Reading a nanobody interface with a Legionella anti-anti-sigma-B factor

An arginine stands out on one helix of our target, a putative anti-sigma-B factor antagonist (anti-anti-sigma-B factor) from Legionella. In the starting model, nanobody side chains gather around it, while the nanobody's backbone pairs with a nearby target strand. All structures and binding changes here are computed, with a model judging predicted interfaces, and none is measured.

Target sequence: MTDFVFEPAERMTFATVDADRKRLSSFYRSAAQQGSITINLEKVQHCDSAGLALLIEAKRLARQFNRTCKITGMSRQLAALAEFCRVSNLLAND

Starting nanobody: QVQLVESGGGLVQAGGSLRLSCAASGRTFSIKFMGWFRQAQGKEREFVATIDWKDGSRYYTNSVKGRFTISRDDATNTVYLQMNSLKPEDTAIYYCAALLSGDDYNVFDPNDYNYWGQGTQVTVSS

The two are predicted to dock like this:
């Protein structure tokens, strides 16, 4: 079982997240891939509610396929946005 | 019609560093991802790292996280793999690969990559 790291670029916004959603979905649907993904947010400088939705979707897909998704490197600003939108518990790691 | 030319492989002691380069030519405007796979003797080709050609998002296998860094140069259509803290288990042939198109692809799956280089040997001695 191989684990992977996804390291998004500087922007996770309405303009950018559709492609990321498709890639995560394809990964989890692939029968050839049985590993988990860690999403490392260290490079992310701009995130809006669409970016948060992507992270929530990643967690949901992982659960749907009996796998794990860990989120690391969340900035203070991003954590504050998640708290403001009342989704911090949905992004928590086990 | 994309051609990939790798360079930078060689023999290095454990703990050492190497930098691999891969230059793309031809119809490069369709490239979505460029990255690296490796194949150790007696094993299947495995994913190492890839970079999204448009937004620069990076993907790694967990075993190289923190040691390897993938990067690119738009001006020369070149992808680089900086390999630090090399271990004997990193010994393999490293292949550059490009994923050009498709609606349903897995960036970790070698079968979804359309073009491949000839490979460059990396040997890490203890």
């Amino acid at each position: 079982m191989t684990d992977f790291v996804f390291e998004p670029a500087e922007r996770m916004t309405f303009a950018t997240v559709d492609a990321d959603r498709k890639r995560l979905s394809s990964f989890y649907r692939s029968a050839a891939q049985q590993g988990s993904i860690t999403i490392n947010l260290e490079k992310v400088q701009h995130c809006d509610s669409a970016g948060l939705a992507l992270l929530i979707e990643a967690k949901r897909l992982a659960r749907q396929f009996n796998r794990t998704c860990k989120i690391t490197g969340m900035s203070r600003q991003l954590a504050a946005l998640a708290e403001f939108c009342r989704v911090s518990n949905l992004l928590a790691n086990d | 019609q994309v051609q990939l030319v790798e360079s930078g492989g060689g023999l290095v002691q454990a703990g050492g560093s190497l930098r691999l380069s891969c230059a793309a030519s031809g119809r490069t405007f369709s490239i979505k991802f460029m990255g690296w796979f490796r194949q150790a003797q007696g094993k299947e080709r495995e994913f190492v790292a890839t970079i999204d050609w448009k937004d620069g998002s990076r993907y790694y296998t967990n075993s190289v996280k923190g040691r390897f860094t993938i990067s690119r140069d738009d001006a020369t259509n070149t992808v680089y793999l900086q390999m630090n803290s090399l271990k004997p288990e990193d010994t393999a042939i490293y292949y550059c690969a490009a994923l050009l198109s498709g609606d349903d692809y897995n960036v970790f799956d070698p079968n979804d990559y359309n073009y491949w280089g000839q490979g460059t040997q990396v040997t890490v001695s203890s």

Numbering runs sequentially along each chain, without an antibody scheme. The arginine is target R23, flanked by binder F33, Y59 and Y105 and salt-bridged to binder D52. Binder R58, Y60 and N62 make backbone hydrogen bonds to target E7, V5 and D3. Each round changes the nanobody and is compared with the parent sequence, the best design so far.

Q: In round 1, what do F33W in CDR1 and S57K in CDR2 do together?

A: Predicted binding is greatly reduced. In the parent, F33 lies against target R23 and S57 hydrogen-bonds to the backbone of target A9. The variant cannot be placed reliably. Both replacements are bulkier, so crowding is plausible, but this round cannot separate them.

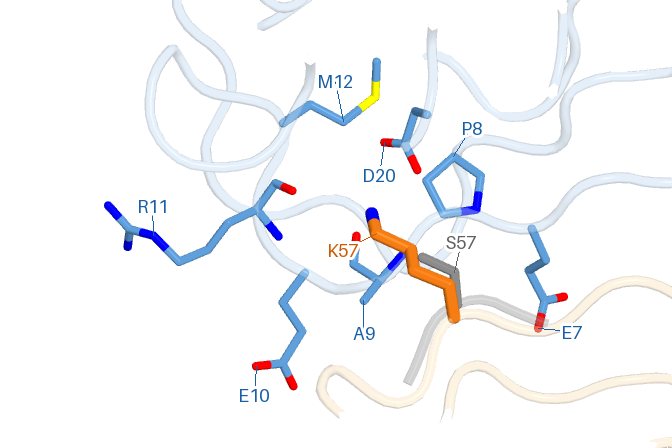
S57K, overlaid on the parent's pose near target P8, A9 and D20, with the old side chain gray, the new one orange and target residues blue. Here and below, any dashes link polar atoms that lie close in one sampled model; only those that persist from model to model count as bonds in the text.

Q: Round 2 tries R58W in CDR2. What follows?

A: This change is predicted to weaken binding sharply. R58 pairs backbone to backbone with target E7. Tryptophan could in principle keep that bond, yet no dependable complex emerges. Its broad, rigid ring may fit poorly beside the strand.

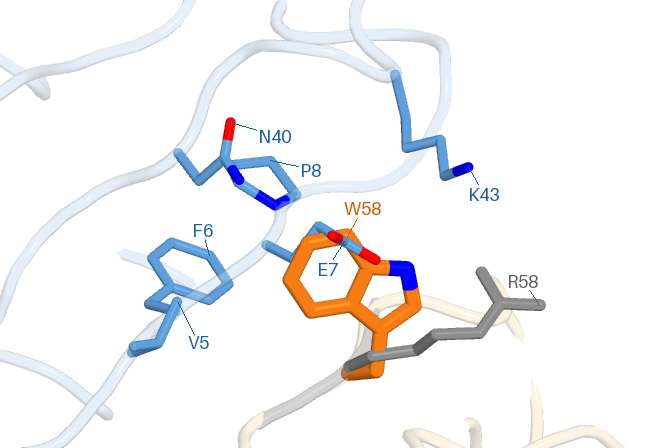
R58W, overlaid on the parent's pose near target E7, P8 and K43.

Q: How does round 3 fare with S57Y and, in CDR3, F108W?

A: The predicted effect is strongly negative. Small S57 reaches the target A9 backbone, and F108 nestles against a hydrophobic patch formed by target F4, F27 and I37. With larger rings at both positions, the binding arrangement becomes uncertain. Either could be too big.

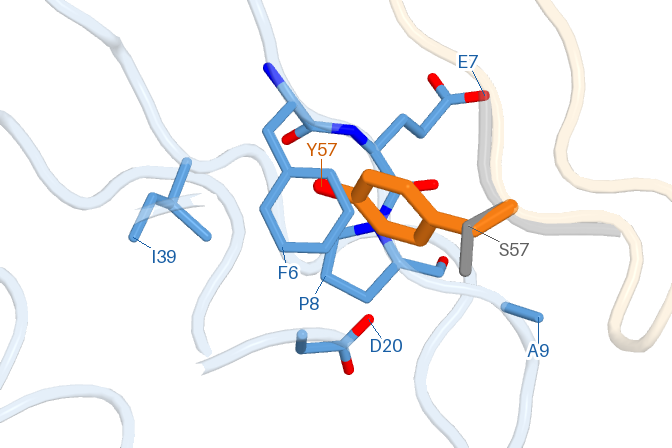
S57Y, overlaid on the parent's pose near target F6, A9 and D20.

Q: What about Y105I with F108D, both in CDR3, in round 4?

A: The pair is expected to reduce affinity greatly. Y105 loses the ring that rests on target R23, and position 108 offers a charge to the patch around target F4. The model settles on no reliable placement. Burying aspartate among hydrophobic side chains is usually costly, making F108D the likelier cause.

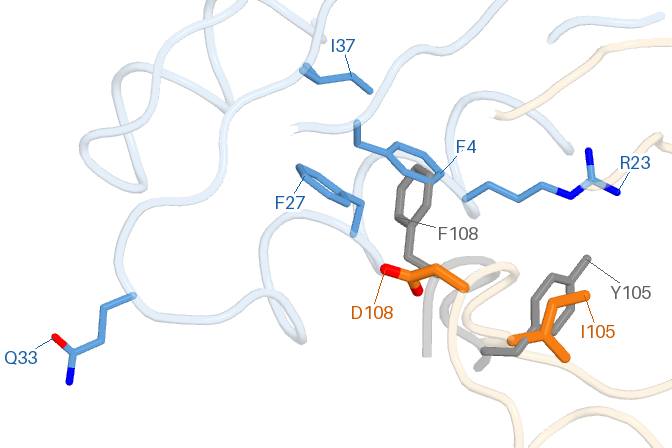
F108D and Y105I with target F4, R23, F27 and I37.

Q: Round 5 makes Y105F alone. What does one hydroxyl matter?

A: The predicted effect is positive, and this becomes the parent sequence. Both rings lie against target R23, so the contacts do not explain the gain. Perhaps the hydroxyl gives up water without finding a good partner.

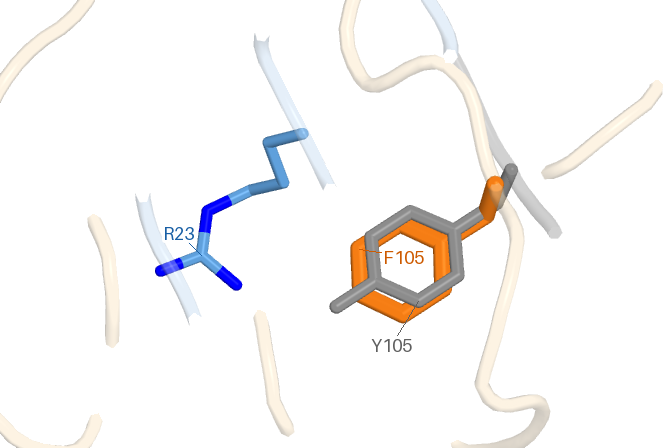
Y105F beside target R23.

Q: In round 6, what comes of D55N in CDR2 with S101N in CDR3?

A: Predicted binding is improved, and both changes are carried forward. D55 sits close to target D20, like charge against like charge. Neutral N55 instead hydrogen-bonds to D20 and to the backbone of target T16. Binder S57 switches its bond from target A9 to D20, while binder Y59 and Y60 gain packing against target R23 and E7, respectively.

Position 101 makes no lasting contact before or after. Relief of repulsion at 55 is the natural inference, though neither change is tested alone.

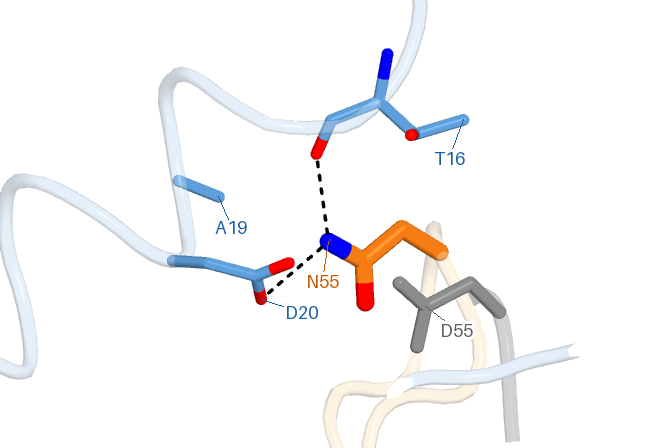
D55N with target T16, A19 and D20.

Q: Round 7 combines R58K with D109S in CDR3. How does that compare?

A: Predicted binding is essentially unchanged, so the parent stays. In this parent, R58 lies near the similarly charged target K43. K58 keeps the backbone bond to target E7 without that close approach. D109 only grazes target Q33, and S109 has no steady partner.

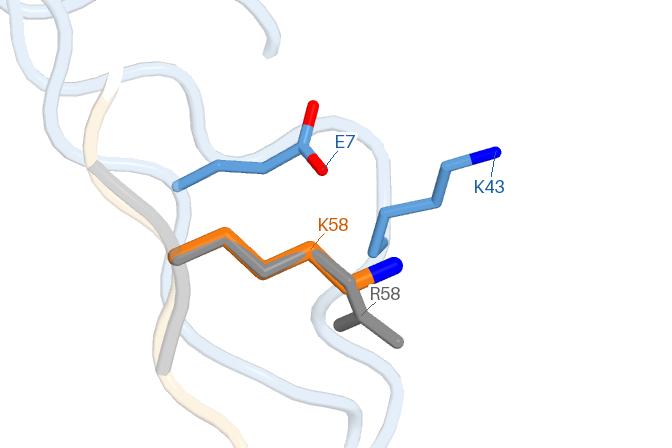
R58K with target E7 and K43.

Q: And R58K with L99I, in CDR3, in round 8?

A: The predicted effect is neutral. K58 again preserves the pairing with target E7 and avoids the close approach to target K43. Neither leucine nor isoleucine at 99 engages the target consistently.

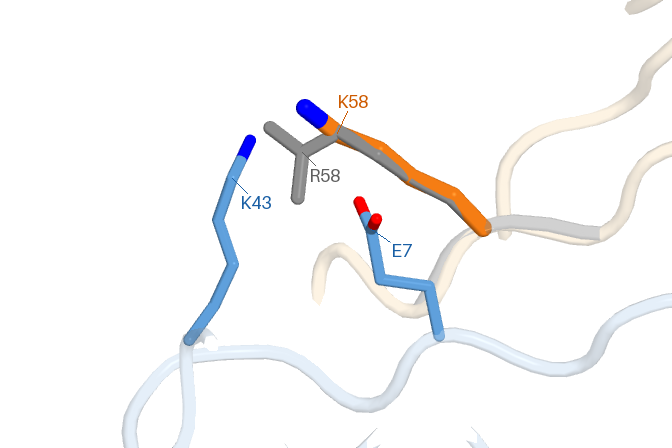
R58K beside target E7 and K43.

Q: What does S57K do by itself in round 9?

A: It is expected to reduce affinity severely. S57 now hydrogen-bonds to target D20, so lysine might seem to offer a salt bridge, but the variant finds no trustworthy placement. The position probably lacks room for a long side chain. That fits rounds 1 and 3, leaving the effects of F33W and F108W unknown.

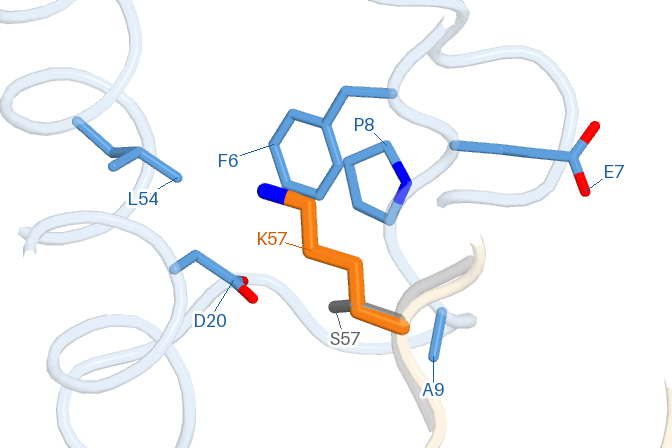
S57K, overlaid on the parent's pose near target F6, A9 and D20.

Q: Round 10 takes R58K alone. What is the result?

A: Affinity is expected to stay about the same. The backbone bond to target E7 survives, and easing the approach to target K43 brings no evident benefit. A flexible, positive side chain of either kind seems acceptable here.

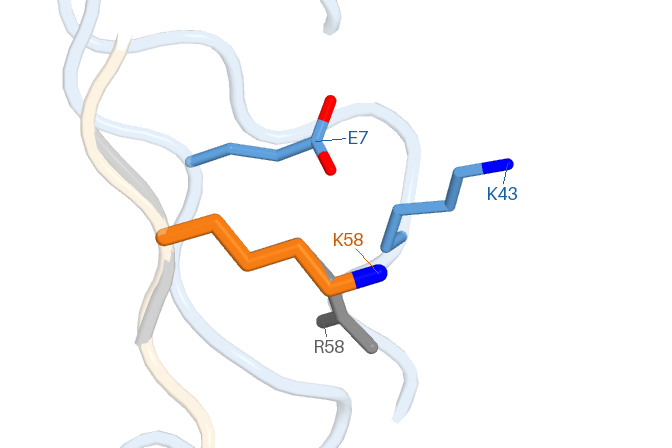
R58K next to target E7 and K43.

Q: What happens in round 11, with M34L in CDR1 and L100A in CDR3?

A: The pair is predicted to leave binding much as it is. Neither position holds a steady target contact, before or after. Although 34 neighbours binder F33, being next to a contact residue in sequence does not put it in the interface.

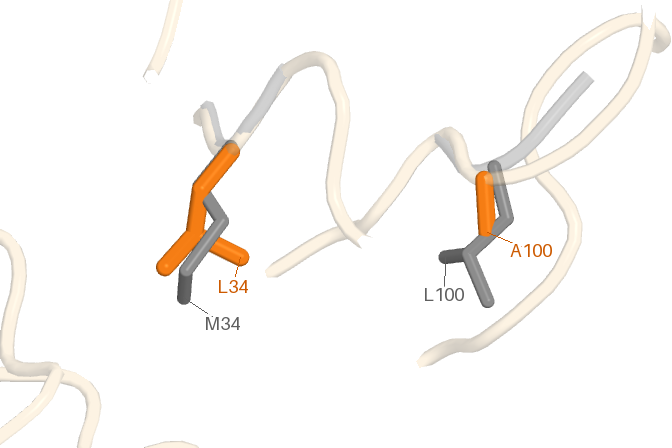
M34L and L100A, with no target residue close enough to be drawn.

Q: Round 12 brings F105I. How does a branched side chain compare with a ring?

A: Predicted binding is about unchanged, and F105 stays. Like phenylalanine, isoleucine leans on target R23 and bonds through its backbone to target S26, although binder D103 loses its backbone bond to R23. Nonpolar contact appears sufficient without a ring. This strengthens the suspicion of F108D in round 4, though the parent differs.

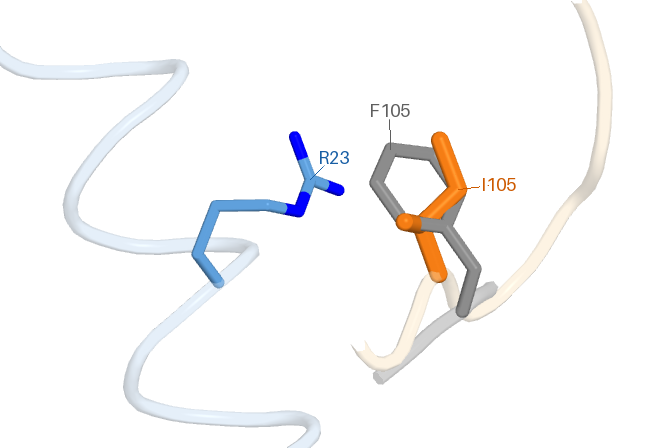
F105I beside target R23.

Q: What does D109S do on its own in round 13?

A: The predicted effect is negligible. Aspartate's glancing contact with target Q33 disappears with serine, suggesting that it contributes little.

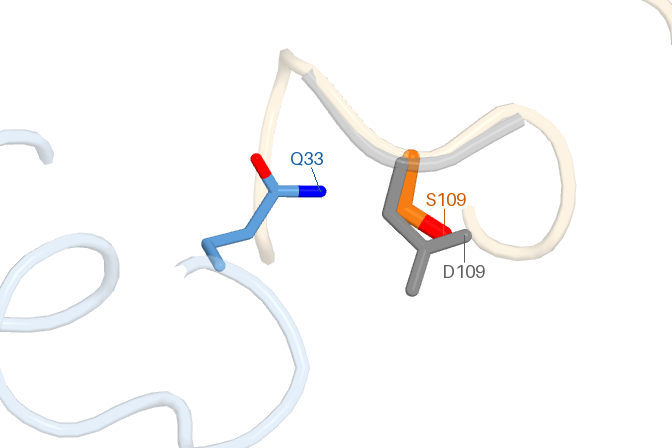
D109S near target Q33.

Q: Round 14 pairs R58Y with F105Q. What should we expect?

A: Together they are predicted to weaken binding greatly. Y58 keeps the backbone pairing and adds packing and hydrogen bonds with target E7 and K43. Q105, however, only brushes target R23 and S26, which F105 engages well. Binder S57 leaves target D20 for F6, P8 and A9, binder Y59 loses target R23, and binder K65 loses target V5.

New strand contacts apparently fail to make up for a looser hold on the helix. Polar glutamine may be responsible, but tryptophan at 58 also fared poorly, so the tyrosine remains suspect.

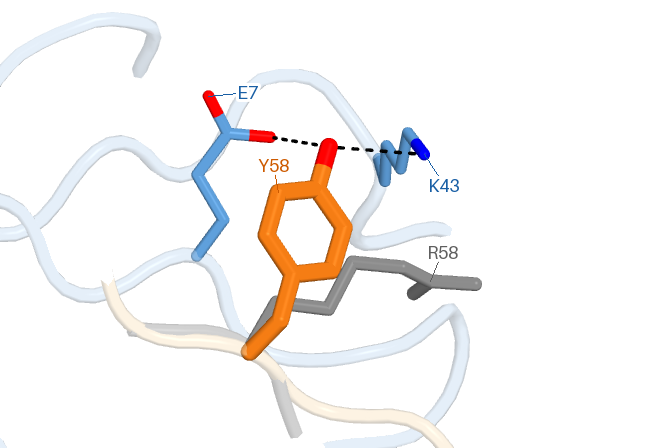
R58Y with target E7 and K43.

Q: In round 15, what does G102P do in CDR3?

A: Predicted binding holds about level. Neither residue makes a lasting target contact. Proline restricts the backbone far more than glycine, yet the modelled loop seems to accommodate it.

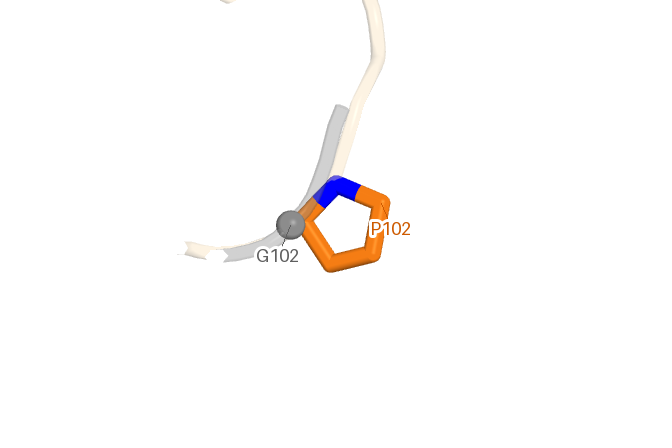
G102P, with no target residue close enough to be drawn.

Q: Round 16 tries D52W in CDR2 with F108L. Where does that lead?

A: The predicted effect is heavily negative. In this parent, D52 sits near the like charge of target D20, whereas W52 rests against target A19. L108 retains target F4 and F27 but no longer reaches I37. Binder F47 loses target F4, and F105 loses its backbone bond to target S26, while binder S57 and Y59 pick up target F6 and F4, respectively.

An underfilled patch, a bulky tryptophan or both may shift the interface. Removing a like-charge pair evidently does not guarantee a gain.

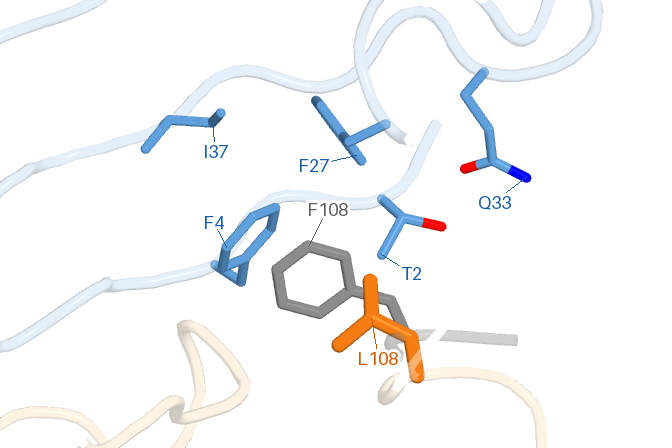
F108L with target F4, F27 and I37.

The best design overall comes from round 6 and carries D55N, S101N and Y105F. Its interface is modelled with confidence, and its predicted binding is much improved over the start.

Final nanobody: QVQLVESGGGLVQAGGSLRLSCAASGRTFSIKFMGWFRQAQGKEREFVATIDWKNGSRYYTNSVKGRFTISRDDATNTVYLQMNSLKPEDTAIYYCAALLNGDDFNVFDPNDYNYWGQGTQVTVSS

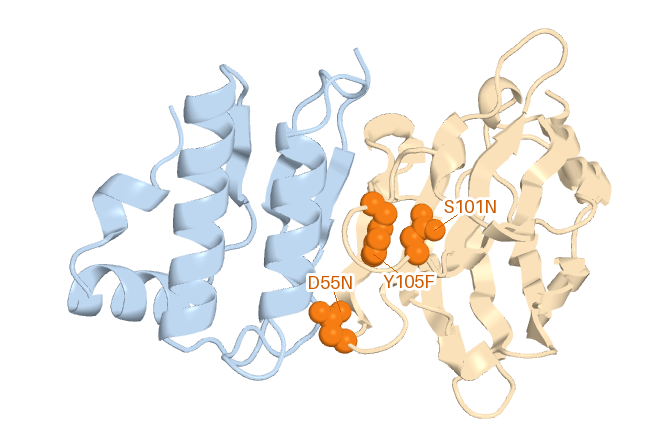
The whole final complex, with the target pale blue, the binder pale orange and side chains that differ from the start as orange spheres.

So what does this target want? The predictions favor keeping the backbone pairing of binder 58, 60 and 62 with target E7, V5 and D3, with arginine or lysine at 58. They favor phenylalanine at 108 against target F4, F27 and I37, supported by binder F47 at F4. Around target R23 they favor retaining binder F33 and Y59, with nonpolar phenylalanine or isoleucine at 105 and D104 bonding to nearby target S26. Facing target D20, they favor neutral hydrogen-bond donors: asparagine at 55 and small serine at 57.

The clearest things to avoid are lysine at 57 and tryptophan at 58. Tyrosine at 57 or 58, tryptophan at 33 or 52, glutamine at 105 and the tested replacements of F108 also appear in designs with much weaker predicted binding, though only in combination. The changes tried at 34, 99, 100, 102 and 109, outside or at the rim of the interface, bring no predicted gain.